Mutating a nanobody against Rosistilla acylphosphatase

Target acylphosphatase: MERIEVFYRGHVQGVGFRYNACEQADGLVVTGWVQNLPDRRVQMVAEGSVGDLKELLRRIDFSMSGNIRDKSVAWQAATGQLAPFQIKH

Starting nanobody (VHH): DVQLQASGGGSVQAGGSLRLSCVASQNIFSFYYMGWYRQVPGSQRERVALINSRGTRYAGSVEGRFTISRDNAKNSIYLQMNNLKPEDSAVYYCRAFARRGYWGQGTQVTVSS

Predicted complex (target, then binder):
């Protein structure tokens, strides 16, 4: 069990990013959230197996490739405390 | 509103081939990606193949056997399915995504051993 915190930059707000991220998590066993930040970034926090987390990252990178200018990924120890993966408002 | 019309399903023996087509009601350049999903009754939809302007992605279970392609002039995507197996039997759905997701009505693929 691992945790990632990801910050996405680019044309990532107002384009269906959070909705797409939740759809890309289908079939994966992940918890956490995706939310718009006031500085126009999108934050994703997710916990799960390394394999599922890597696949989630790959799916989002592919599906939003035209909108993502860059991202930062930090790998952390899982808390085990996160709700099912969802949009956070 | 976006409409997606999938076709090309049918029955085939294992080892056979089928080609699925999906026609969109608008120019497919406007989508961030398109693709094919499949579903067996009682299960979640499974991602099969995706395509965008940068490339393609496949589920591991179909890689090497299935090929997704698109024809922008016809506003269409295709799924060439070779060396079909009984476990490929499912309803196949066309998918498009921009600001929201759009689904076609599905086309049945049945592979008998």

The site lay mainly on two helical stretches of the target, one bearing Y19, N20, E23 and Q24 and the other running from E55 to N67, with loop residues V15 and G16 alongside. The nanobody met it with all three CDR loops and framework residue R47. Numbering is sequential along each chain and follows no antibody scheme.

All structures and binding effects here were computed, not measured, and may be mistaken. Each variant was built on the baseline, the best design up to that point, and compared with it.

The first mutation, Y to A at position 33 in CDR1, was predicted to diminish binding sharply. The tyrosine had hydrogen-bonded to target N20 and Q24 and rested against S63, linking both helical stretches. Alanine has neither the reach nor the hydroxyl for this, and the variant had no reliable placement on the target.

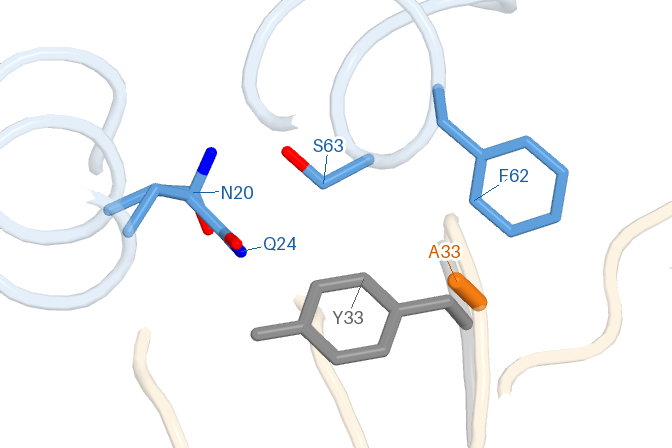
Y to A at position 33 near target N20, Q24, F62 and S63, with the old side chain gray, the new one orange and target residues blue. Throughout, dashed lines are the polar contacts of just the one model drawn; the text goes by what most predictions agree on, which may be fewer bonds.

R to G at position 99 in CDR3 came out ahead in the prediction and entered the baseline. Arginine had hydrogen-bonded to the backbone of target G14 and leaned on V15, whereas glycine only grazed V15 and G16. Lost contacts do not explain a gain, but perhaps the long side chain had cost more to accommodate than it returned.

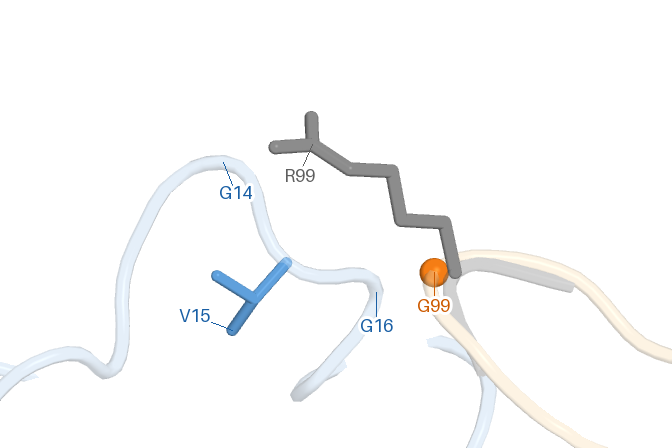
R to G at position 99, with target G14, V15 and G16.

With Y to K at position 33, predicted binding fell steeply and no trustworthy complex emerged. Lysine is long and can donate hydrogen bonds, but a flexible, charged chain was probably a poor substitute for the rigid ring between target N20, Q24 and S63.

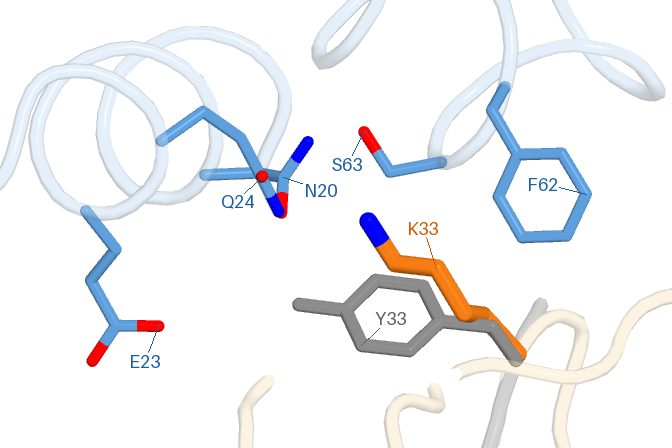
Y to K at position 33, overlaid on the baseline pose, with target N20, E23, Q24, F62 and S63.

N to T at position 52 in CDR2 came out far behind in the prediction. Asparagine had lain against target F62 and hydrogen-bonded to both its backbone and S65. Threonine, though polar, is shorter and branched and may have been unable to make both bonds. Its variant could not be placed with confidence.

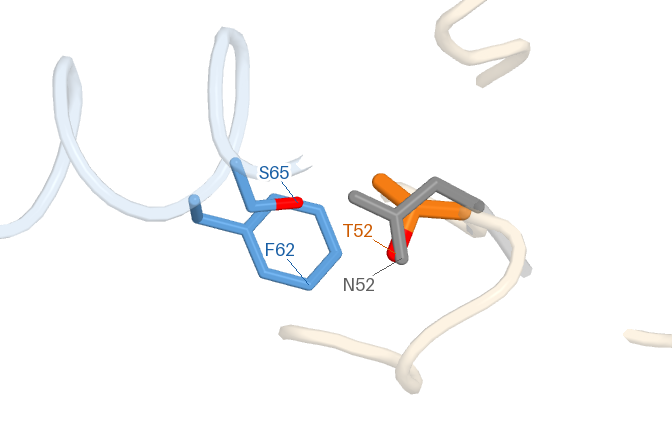
N to T at position 52, overlaid on the baseline pose, with target F62 and S65.

The next variant combined Y to W at position 32 with R to Q at position 54, and was predicted to diminish binding greatly. The tyrosine had sat against target V15 and M64, and the arginine against S65. A larger ring might have crowded the first spot, but with two mutations and no dependable pose, neither could be singled out.

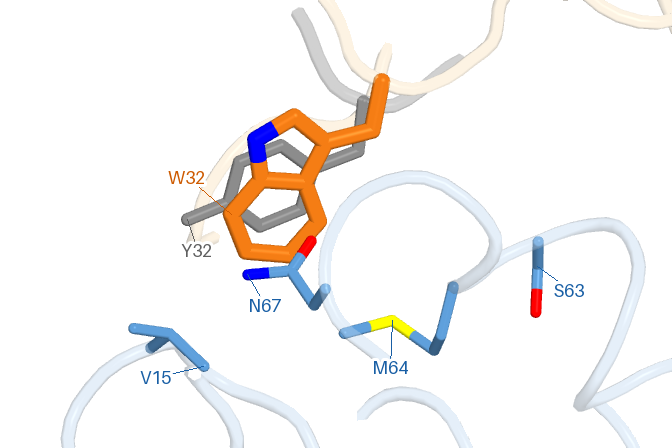
Y to W at position 32, with target V15, S63, M64 and N67.

Pairing L to Y at position 50 with F to H at position 97 also left the design far behind in the prediction, without a credible pose. Leucine had touched target F62, and phenylalanine had covered G16 and N20. Added bulk at the first position, added polarity at the second, or both could have been responsible.

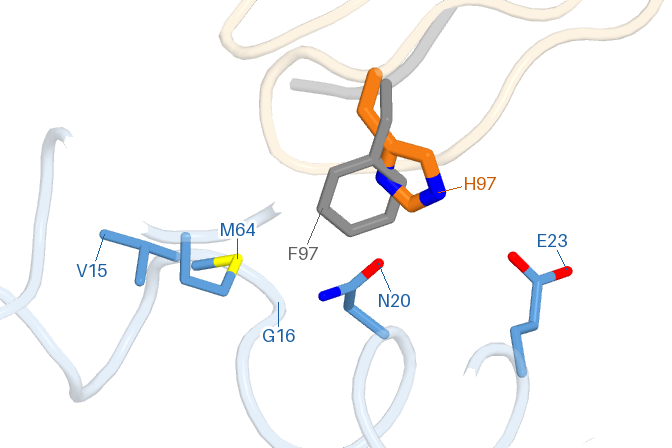
F to H at position 97, overlaid on the baseline pose, with target V15, G16, N20, E23 and M64.

F to S at position 29, together with R to F at position 57, was predicted to boost binding, and both were carried forward. Position 29 had no lasting target contact before or after. Nanobody R57 had begun with a salt bridge to target E55, close to the like-charged R58, but in this baseline it only lay against F62. Phenylalanine spread across target R58, R59 and F62, and nanobody R47 gained contact with target Q24. An uncharged ring plausibly suited that arginine-rich surface, though neither mutation was tried alone.

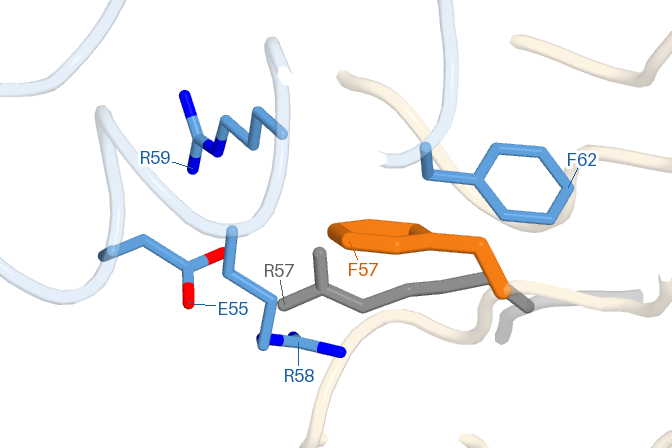
R to F at position 57, with target E55, R58, R59 and F62.

F to T at position 57 then came out well behind in the prediction, with no convincing pose. Threonine was presumably too small to span target R58, R59 and F62, suggesting that the position needed a broad side chain as well as any relief from positive charge.

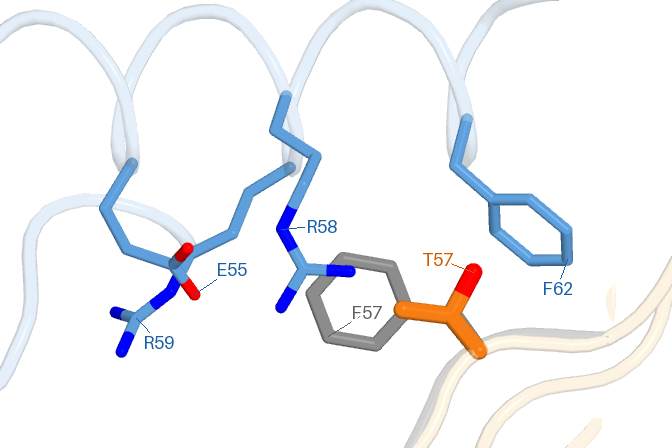
F to T at position 57, overlaid on the baseline pose, with target E55, R58, R59 and F62.

R to M at position 95 in CDR3 was predicted to diminish binding severely, leaving the pose uncertain. Methionine kept much of arginine's length but could not form its salt bridge with target E23, so the charge probably mattered.

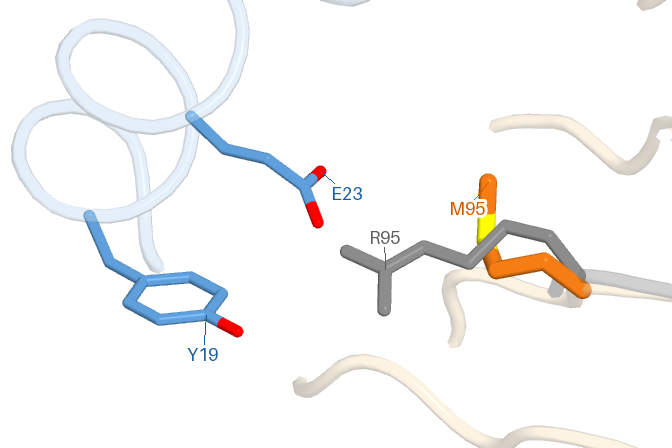
R to M at position 95, overlaid on the baseline pose, with target Y19 and E23.

N to Y at position 52 likewise fell far behind in the prediction and gave no reliable complex. A ring might seem a natural partner for target F62, but tyrosine, like threonine, lacks the amide that probably held the F62 backbone and S65 together.

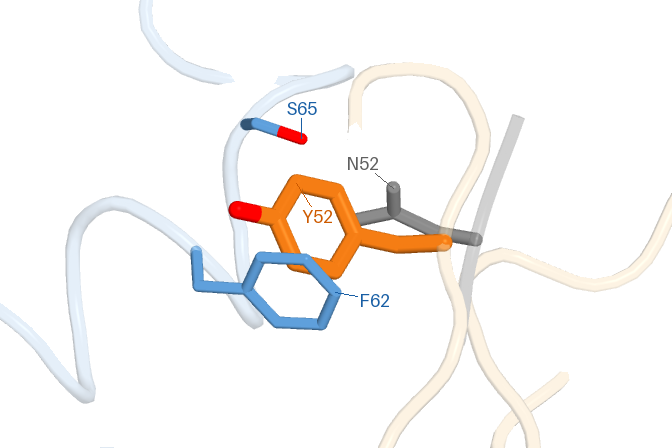
N to Y at position 52, overlaid on the baseline pose, with target F62 and S65.

G to L at position 99 was predicted to diminish binding. Leucine restored firm contact with target V15, which glycine only brushed. Since arginine had also trailed glycine, this loop position may have benefited more from space or backbone freedom than from contact.

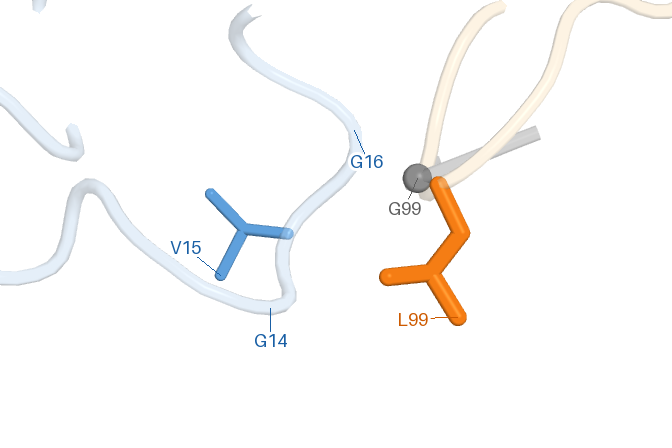
G to L at position 99, with target G14, V15 and G16.

For Y to N at position 33, the prediction was a large loss of binding and no secure pose. In this baseline the tyrosine hydrogen-bonded to target E23 as well as N20 and Q24, while touching S63. Asparagine's failure, after those of alanine and lysine, suggested that ring, reach and hydroxyl worked as a unit.

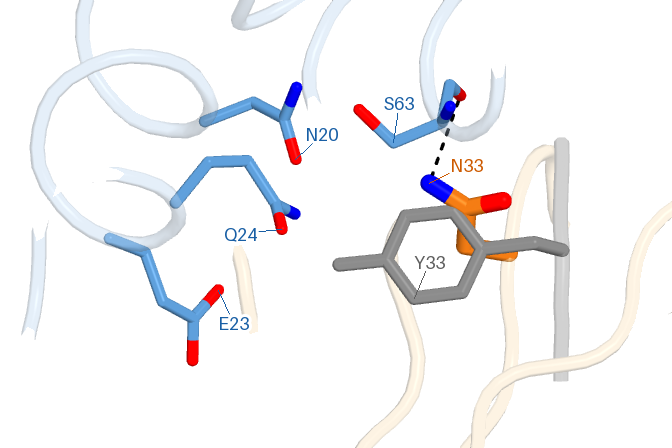
Y to N at position 33, overlaid on the baseline pose, with target N20, E23, Q24 and S63.

L to M at position 50 came out ahead in the prediction and joined the baseline. Both residues lay against target F62, so the contacts did not account for the gain. Methionine's unbranched, flexible chain may have fitted the ring more closely.

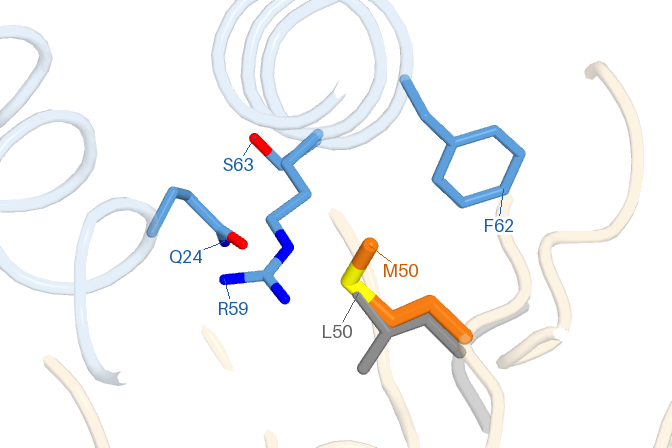
L to M at position 50, with target Q24, R59, F62 and S63.

T to K at position 56 left predicted binding essentially unchanged and was not adopted. Both side chains only skimmed target F62, so the added charge probably had little to act on.

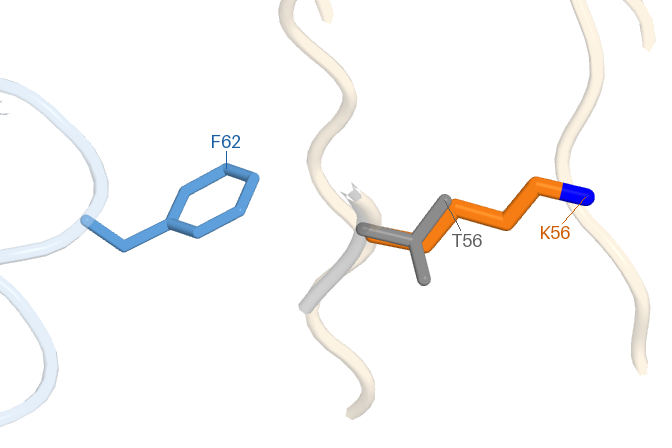
T to K at position 56, with target F62.

Y to D at position 32 was predicted to diminish binding heavily, and no dependable pose was found. The tyrosine ring had covered the nonpolar target residues V15 and M64, which a short, charged side chain would be expected to match poorly.

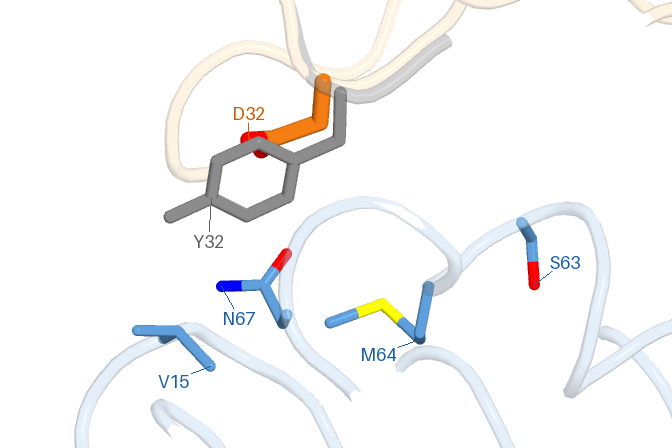
Y to D at position 32, overlaid on the baseline pose, with target V15, S63, M64 and N67.

Y to E at position 32 came out far behind in the prediction too, again without a settled pose. Glutamate's extra carbon did not help, probably because it still offered target V15 and M64 a charge in place of a ring.

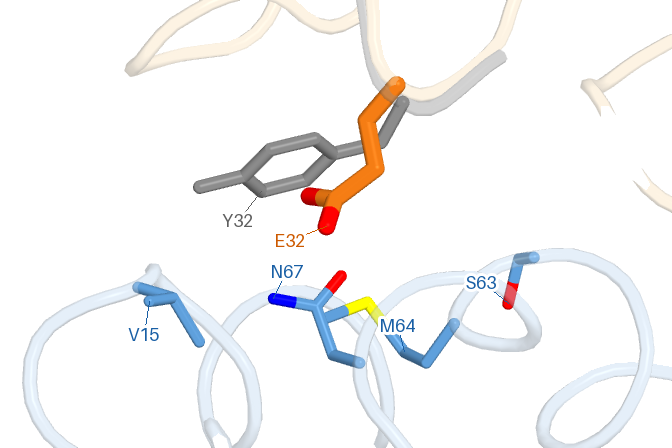
Y to E at position 32, overlaid on the baseline pose, with target V15, S63, M64 and N67.

Y to A at position 58 came out about level in the prediction, and the baseline kept its tyrosine. This nanobody residue hydrogen-bonded to target R58 through its own backbone, which alanine did equally, so the ring appeared dispensable.

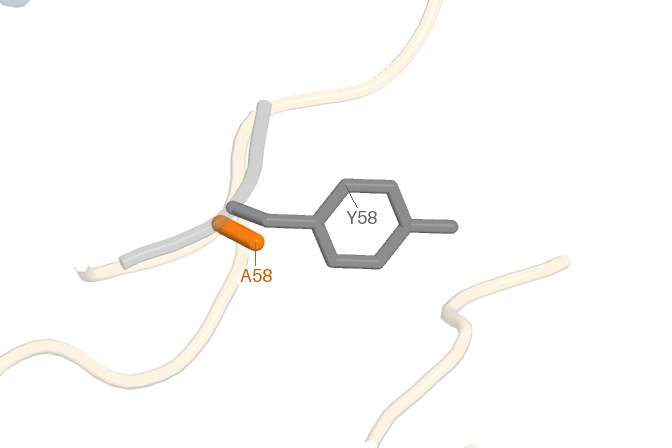
Y to A at position 58, with no target residue near enough to be drawn.

The best design carried F to S at position 29, L to M at position 50, R to F at position 57 and R to G at position 99. It came out far ahead of the starting nanobody in the prediction, with a confidently modelled interface.

Final nanobody: DVQLQASGGGSVQAGGSLRLSCVASQNISSFYYMGWYRQVPGSQRERVAMINSRGTFYAGSVEGRFTISRDNAKNSIYLQMNNLKPEDSAVYYCRAFAGRGYWGQGTQVTVSS

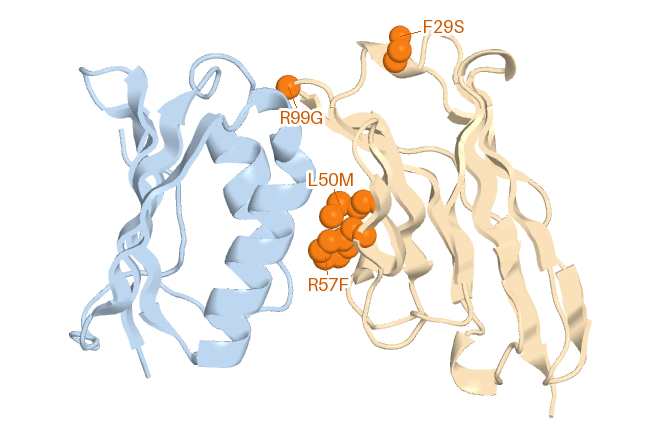
The whole final complex, with the target pale blue, the nanobody pale orange and side chains that differ from the start as orange spheres.

Against this target, the predictions favored a precise polar core: nanobody Y33 reaching target N20 and Q24, nanobody N52 bonding to target F62 and S65, and positively charged nanobody R95 facing target E23. Around it they favored rings and nonpolar chains, with Y32 on target V15 and M64, M50 on target F62, and F57 across target R58, R59 and F62. Nanobody F97, R54 and R47 also stayed in the interface, but their separate contributions were untested. Position 99 did best as glycine, while positions 56 and 58 tolerated the substitutions tried. The predictions argued against replacing the polar core, putting an acidic residue at position 32, shrinking position 57 or adding bulk at position 99.